# Designing a minibinder for a RelE/ParE family toxin

The target is a type II toxin-antitoxin system RelE/ParE family toxin from Enorma sp.

Target sequence: MAYSVTRSAEFTGQLSQTVEYVHGTLCSPRAAKAIVDELERQIRLVSEHPLWFPIDQRMSDIFGMDIHRISIRSYVAYYLVSDVSQTVHLITFRHQSQDISTYESFDSYES

Starting binder sequence: MTLEELKRIIEDFRKGRLSLERLAEVIKELREAAEKGGPDPETQFVYFAARIFEIVLEEAAAQ

This is the structural model for those sequences.
Amino acid sequence: MAYSVTRSAEFTGQLSQTVEYVHGTLCSPRAAKAIVDELERQIRLVSEHPLWFPIDQRMSDIFGMDIHRISIRSYVAYYLVSDVSQTVHLITFRHQSQDISTYESFDSYES
Amino acid sequence: MTLEELKRIIEDFRKGRLSLERLAEVIKELREAAEKGGPDPETQFVYFAARIFEIVLEEAAAQ
Repeated sequence: MAYSVTRSAEFTGQLSQTVEYVHGTLCSPRAAKAIVDELERQIRLVSEHPLWFPIDQRMSDIFGMDIHRISIRSYVAYYLVSDVSQTVHLITFRHQSQDISTYESFDSYES
Repeated sequence: MTLEELKRIIEDFRKGRLSLERLAEVIKELREAAEKGGPDPETQFVYFAARIFEIVLEEAAAQ
């Protein structure tokens, strides 16, 4: 049974900004289309197989819950799964250079 | 909001110490703080945390 997939306003805005930047500013309509096409394919995969993509251990440890990570070309998306509502919640979509995984200051306080 | 405040809030969340009312307050504070930032990873982490808290609040309301 396929899970419902929801996208936050942030996810949708981040995707739109990415597409506008790649298509318009970088003048790369083929790359913009490829990002959208691959994202759509991954959304279908996660709807049918919610646990297909690995958890991000760092984010999961920080929040105390399973947070999954998808790589989509040079971009990263995160999602949560709710079995109770049978829903996949897409959280954020960012270029890997701006991805939260590069924010080292948050968990480095352990020393 | 400071980094230390954020760390404490997330620890309370992880340990189940945040009420739903407090979650709603924290979400608003995090979004306001993130609106002042740019595309940097710190600002994106703040949005990320806000969204996770929103999902938890939404799921609790649906039950």

All structures and outcomes here are computed predictions, and none has been confirmed by experiment.

## 1. Y47R

Is the Y47R design predicted to be a stronger or weaker binder than the starting one? Stronger, so it becomes the running best.

On the binder's third helix, Arg47 lies against the target's Glu10, as Tyr47 did. Their opposite charges are compatible, but no salt bridge appears, so the benefit may instead come from shedding the bulky ring. Elsewhere, binder Lys7 gains a hydrogen bond to the backbone of target Ser105, while binder Pro41 loses touch with target Thr102.

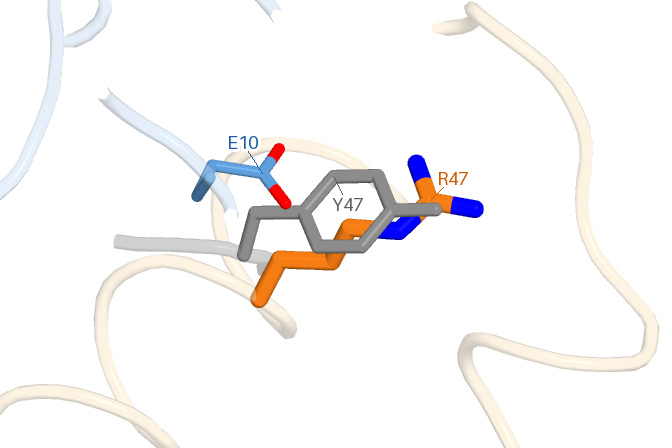
Y47R beside target Glu10, with the old side chain in gray, the new one in orange and the target in blue. Only one of the repeated predictions is pictured each time, with dashes for its possible hydrogen bonds; the description keeps to bonds found in a majority of the models.

## 2. I55V

Is the I55V design expected to hold onto the target as well as before? Yes, about as well, and the running best stays.

Valine is one carbon smaller than isoleucine, yet it still reaches the target's Leu80 and His89 from helix 3. This patch appears to tolerate a small trim that leaves the side chain branched and nonpolar.

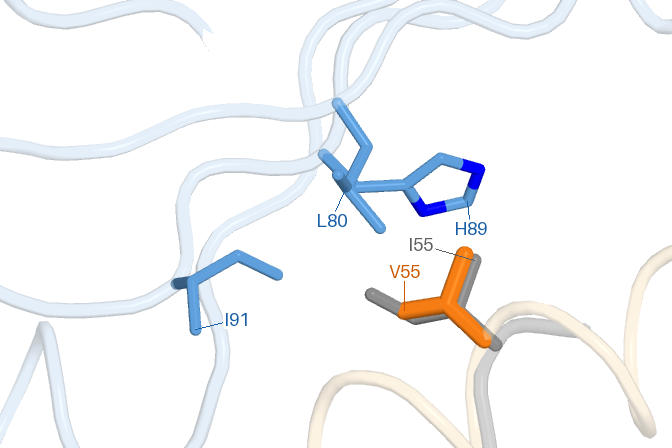
I55V with target Leu80, His89 and Ile91.

## 3. P41D

Does P41D leave predicted binding better or worse than the running best? Neither; it looks about equal, and the replacement is not kept.

Near the start of binder helix 3, aspartate rests against the target's Tyr103 just as proline does. Both residues commonly suit the first turn of a helix, which may make them interchangeable here.

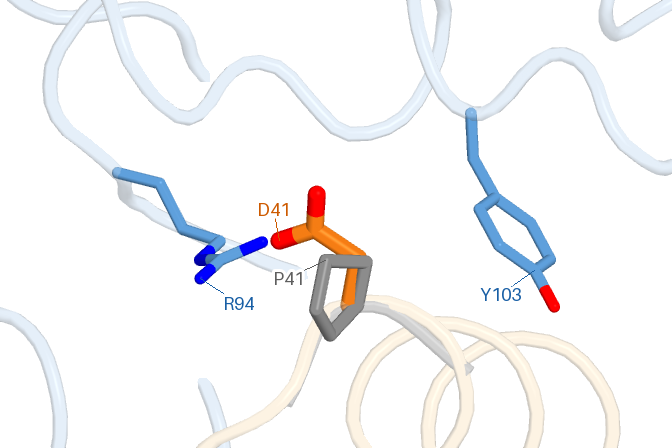
P41D with target Arg94 and Tyr103.

## 4. L3V

Which direction does predicted binding move with L3V? Nowhere; it stays roughly flat, and the running best is unchanged.

Leu3, on the binder's first helix, lies against target Ser105 and Phe106. The shorter valine only grazes target Tyr103 and Ser105, suggesting that the leucine's contact with Phe106 is dispensable.

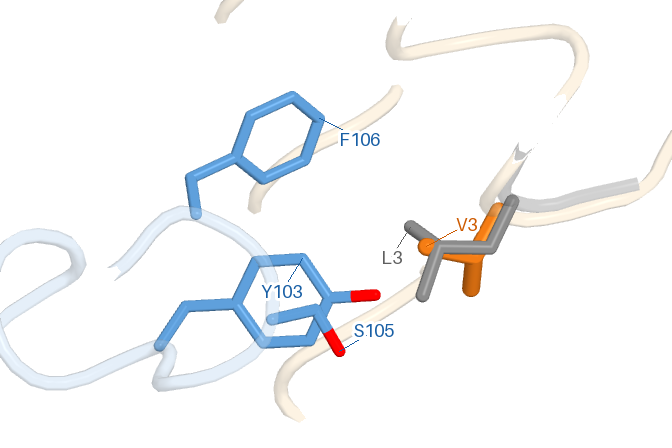
L3V with target Tyr103, Ser105 and Phe106.

## 5. L3H+R14L+F45Q

Would L3H+R14L+F45Q help or hurt the modelled interaction? It would hurt, so the design is set aside.

Phe45 on binder helix 3 nestles among target Met59, Phe63, Ile100, Tyr103 and Phe106. Glutamine adds a hydrogen bond to target Ser105 but gives up Met59 and Phe63. On binder helix 1, Leu14 lacks the arginine's hydrogen bond to the backbone of target Ile62, and His3 trades contact with Phe106 for a hydrogen bond to target Ser108. Binder Leu6 and Lys7 also lose Phe106. A polar amide in a hydrophobic cluster is a plausible cause, though the replacements cannot be judged separately.

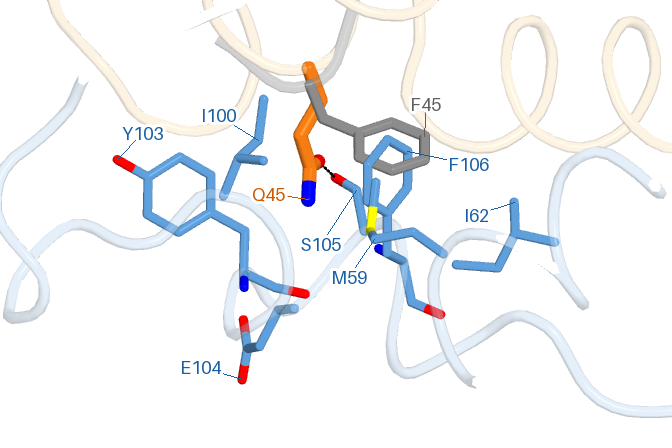
F45Q with target residues including Met59, Ile100, Tyr103, Ser105 and Phe106.

## 6. R47I+I52V+E59Q

Is the R47I+I52V+E59Q design computed to bind more strongly or more weakly than the running best? Neither; it is about on par and is not carried forward.

All three positions sit on binder helix 3. Ile47 still meets target Glu10, and Val52 keeps target Phe63, Met65 and Leu80 while losing Ile91. Gln59 touches target Ser82 and Val84 without the glutamate's hydrogen bonds to Ser82, Ser85 and His89. Neither those bonds nor a positive charge at binder position 47 seems essential, although gains and losses could be cancelling.

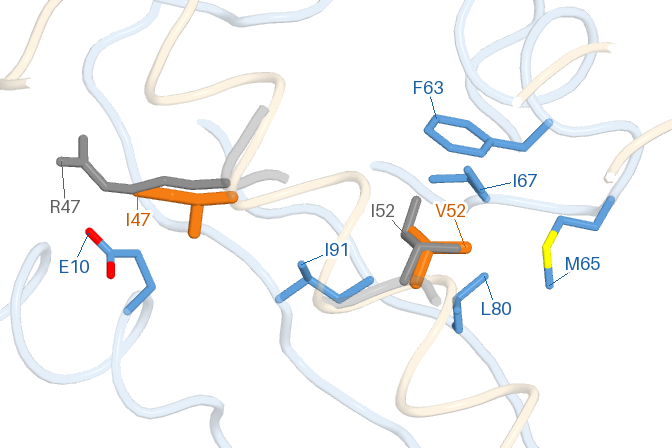
I52V and R47I with target Glu10, Phe63, Met65, Ile67, Leu80 and Ile91.

## 7. F13M

Does the F13M design still grip the target as well in the prediction? No, it holds on less well, and the binder keeps Phe13.

From helix 1, methionine reaches the same target residues as phenylalanine, Phe63 and Met65. Other contacts slip, however: binder Phe53 leaves target Phe63, binder Leu3 leaves target Ser105, and binder Arg14 loses its hydrogen bond to the backbone of target Ile62. The rigid ring may brace the surrounding interface in a way that a flexible chain cannot.

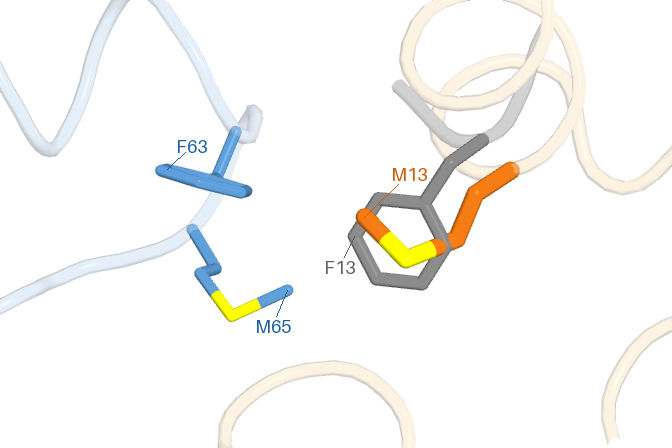
F13M with target Phe63 and Met65.

## 8. L3E+V26S+E59D

Does L3E+V26S+E59D make for better or worse predicted binding than the running best? Better, and all three replacements join Y47R in the new running best.

On binder helix 3, Asp59 keeps the hydrogen bond to target Ser82, drops those to Ser85 and His89, and touches Val84. Binder Glu3 retains target Ser105 but not Phe106, while position 26, on helix 2, has no lasting target contact before or after. Elsewhere, binder Gln44 gains a hydrogen bond to target Gln14, and binder Ile55 reaches target Ile91. Both of those contacts also appear in design 6 without a net benefit, so the contacts do not clearly explain the gain, and no single replacement can take the credit.

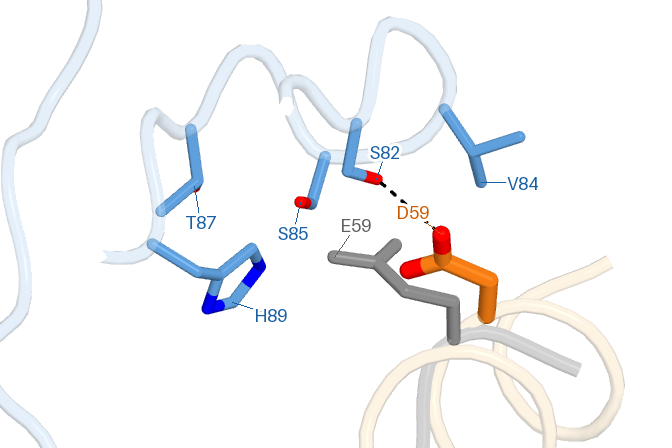
E59D with target Ser82, Val84, Ser85, Thr87 and His89.

## 9. R47I+F48L+I55E

Which way does computed binding move with R47I+F48L+I55E? Sharply downward, and the design is dropped.

The new complex cannot be modelled reliably, so only the old contacts of binder helix 3 offer clues. Phe48 fits among target Phe63, Ile67, Tyr78, Ile91, Thr92 and Ile100, Ile55 covers target Leu80, His89 and Ile91, and Arg47 meets target Glu10. Since design 6 tolerates R47I, suspicion falls on the other two. Leucine may underfill the phenylalanine's pocket, and glutamate would bring a charge onto a largely nonpolar patch.

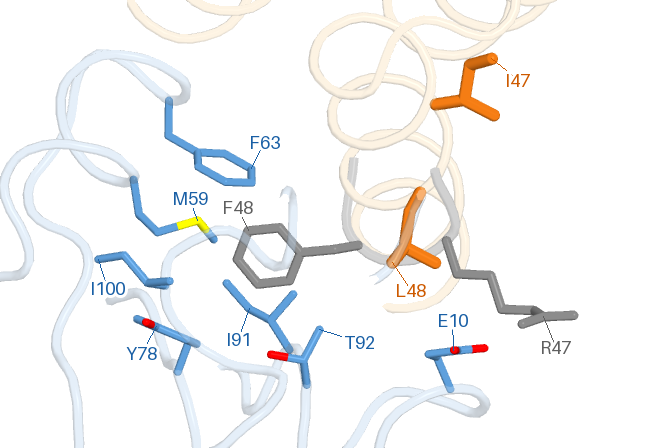
F48L and R47I with target residues including Glu10, Phe63, Tyr78, Ile91 and Ile100.

## 10. P39Y

Would P39Y help or hurt the predicted interaction? Neither, really, so the binder keeps Pro39.

In the loop before helix 3, proline and tyrosine both merely brush the target's Arg94, so the larger ring finds little to do. Binder Gln44 loses its hydrogen bond to target Gln14 at no evident cost.

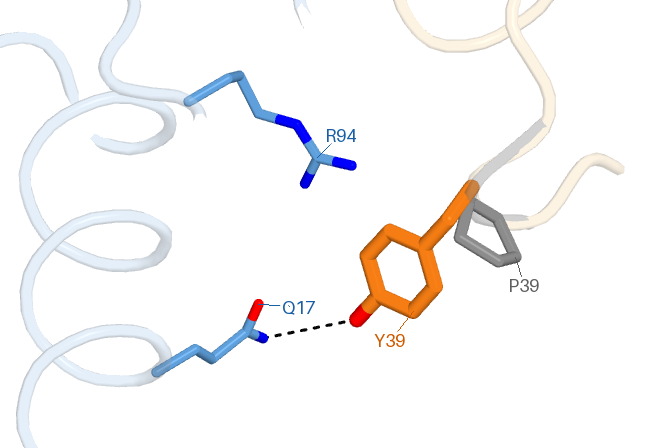
P39Y with target Gln17 and Arg94.

## 11. E3Q

Is the E3Q design expected to be a stronger or weaker binder than the running best? Neither; the two are about level, and binder Glu3 stays.

Glutamate rests against the target's Ser105, whereas glutamine forms a hydrogen bond with it. Removing the charge makes little difference, which argues against that charge being the source of the gain in design 8.

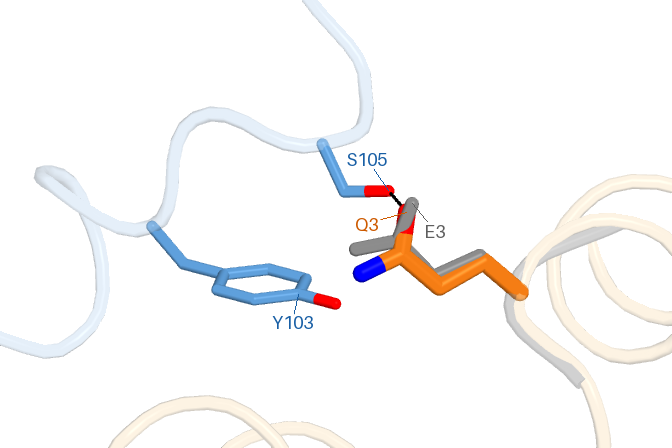
E3Q with target Tyr103 and Ser105.

## 12. A49S

Is the A49S design predicted to keep its hold on the target? Yes, about as well as before, though it does not displace the running best.

Alanine and serine both touch the target's Phe63 from binder helix 3. Serine adds a polar hydroxyl but little volume, which probably lets it fit the same space.

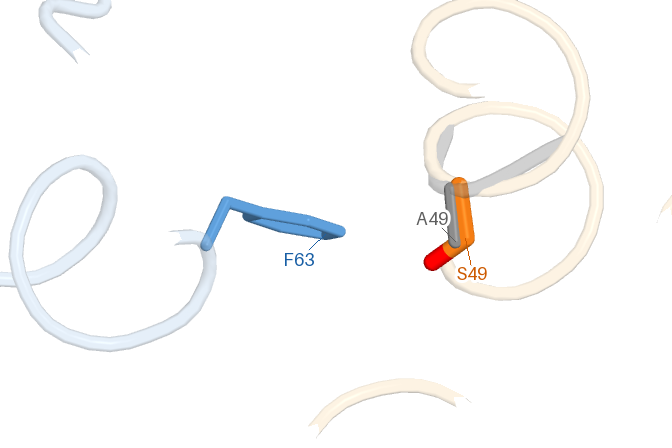
A49S with target Phe63.

## 13. F53M+I55A+V56L

Does F53M+I55A+V56L leave modelled binding better or worse than the running best? Worse, so none of the three is kept.

Each replacement costs binder helix 3 some contact. Met53 no longer settles against target Phe63, Leu56 loses the valine's contact with target Met65, and Ala55 keeps target His89 but falls short of Leu80 and Ile91. Thinner hydrophobic coverage probably explains the decline, even though binder Ile52 picks up Ile91. How much each replacement contributes is unknown.

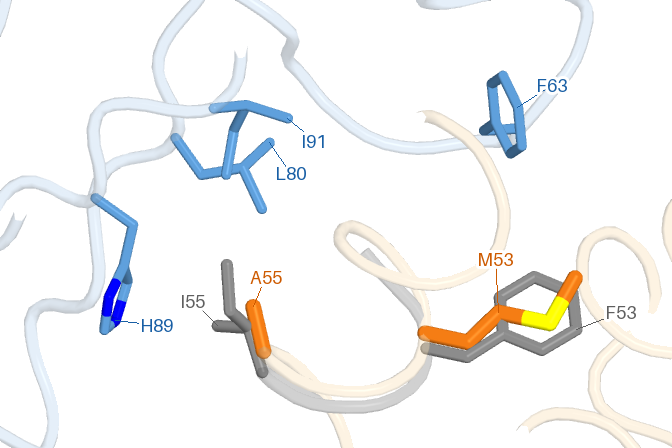
I55A and F53M with target Phe63, Leu80, His89 and Ile91.

## 14. I10A

In which direction does I10A move predicted binding? Downward, and the binder retains Ile10.

From helix 1, isoleucine spans the target's Ile62, Phe63 and Phe106, while alanine reaches only Phe63. The helix appears to shift in response: binder Lys7 leaves target Ser105 and Phe106 for Ile62, and binder Glu3 forms a salt bridge with target Arg58. That new charge pair apparently cannot make up for the missing hydrophobic bulk.

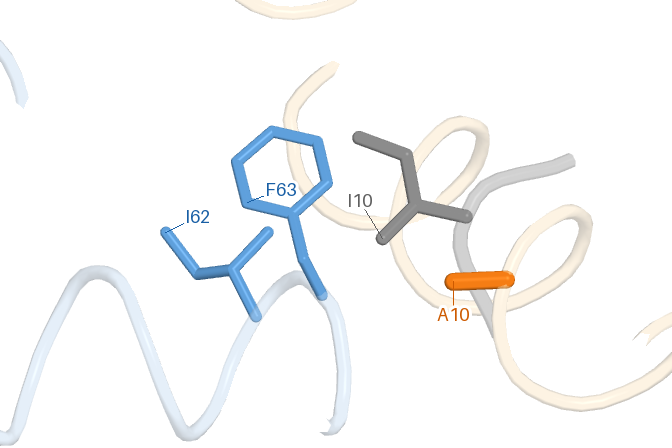
I10A with target Ile62 and Phe63, the old binder laid onto the new pose.

## 15. K7M

Would K7M help or hurt the computed interaction? Neither, really, and the running best stands.

Lys7 on binder helix 1 lies along target Ser105 and Phe106 and hydrogen-bonds to the Ser105 backbone. Methionine keeps only the contact with Phe106, suggesting that a long nonpolar stretch against this ring is enough.

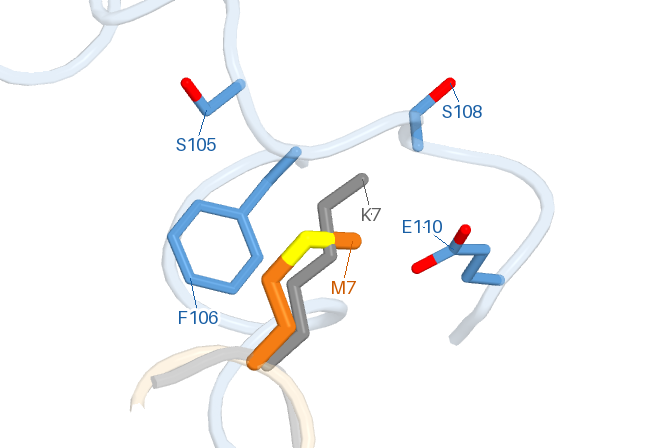
K7M with target Ser105, Phe106, Ser108 and Glu110.

## 16. E11K+R14G+Q63K

Is the E11K+R14G+Q63K design predicted to bind more strongly or more weakly than the running best? More weakly, so it is set aside.

Arg14 on binder helix 1 leans on target Phe63 and Gly64, which glycine scarcely reaches, and binder Ile10 also loses target Ile62. At the binder's tail, Lys63 only skims target Val84, where glutamine sat against it. Binder position 11 has no stable target contact either way. Glycine removes a side chain and tends to loosen helices, making R14G a reasonable suspect, but it is not tested alone.

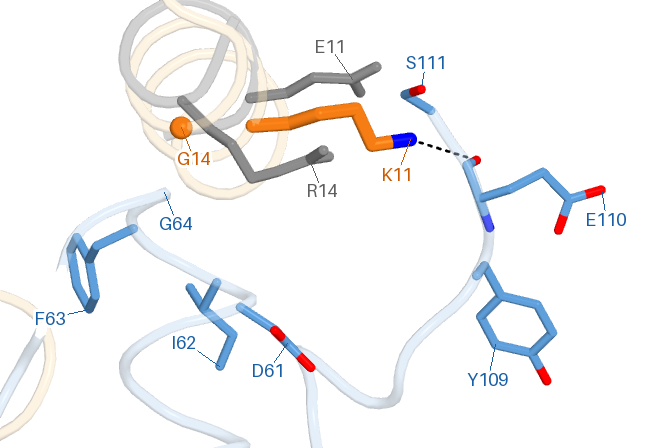
R14G and E11K with target residues including Asp61, Ile62, Phe63, Gly64 and Tyr109.

## What this target wants from a binder

The best design overall carries L3E+V26S+Y47R+E59D. It is predicted to bind better than the starting design, and its interface is modelled with confidence.

Final binder sequence: MTEEELKRIIEDFRKGRLSLERLAESIKELREAAEKGGPDPETQFVRFAARIFEIVLEDAAAQ

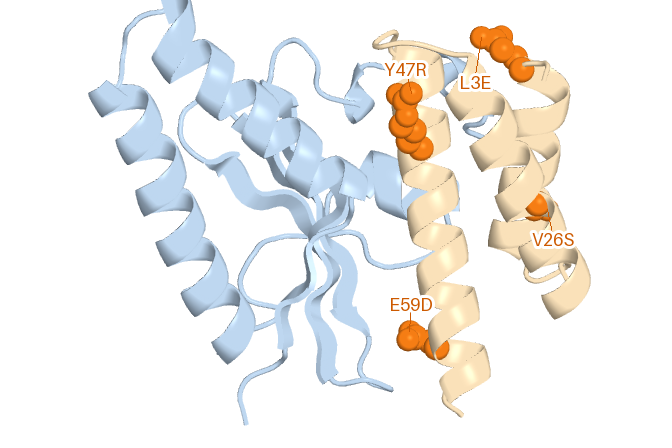
The whole final complex, with the target in pale blue, the binder in pale orange and the side chains that differ from the start as orange spheres.

The predictions favor a broad hydrophobic face, built from binder helices 1 and 3, around the target's Phe63. Single replacements give the clearest evidence: binder position 10 prefers isoleucine to alanine, and position 13 prefers phenylalanine to methionine. Combined replacements suggest, less directly, keeping aromatic rings at binder positions 45, 48 and 53, valine at 56 and arginine at 14. Binder position 55 does well with a branched nonpolar side chain, either isoleucine or valine, over target Leu80 and His89.

Around that face, the predictions favor arginine over tyrosine at binder position 47, beside target Glu10, although the charge may not be required. They also favor binder Glu3, Ser26 and Asp59 as a set. Binder positions 3, 7, 39, 41 and 49 each accept the single replacements tried with little effect.

The changes to avoid, according to these predictions, are those that hollow out the hydrophobic face or swap its large side chains for polar or charged ones. In the designs that do so, a new hydrogen bond or salt bridge does not restore predicted binding.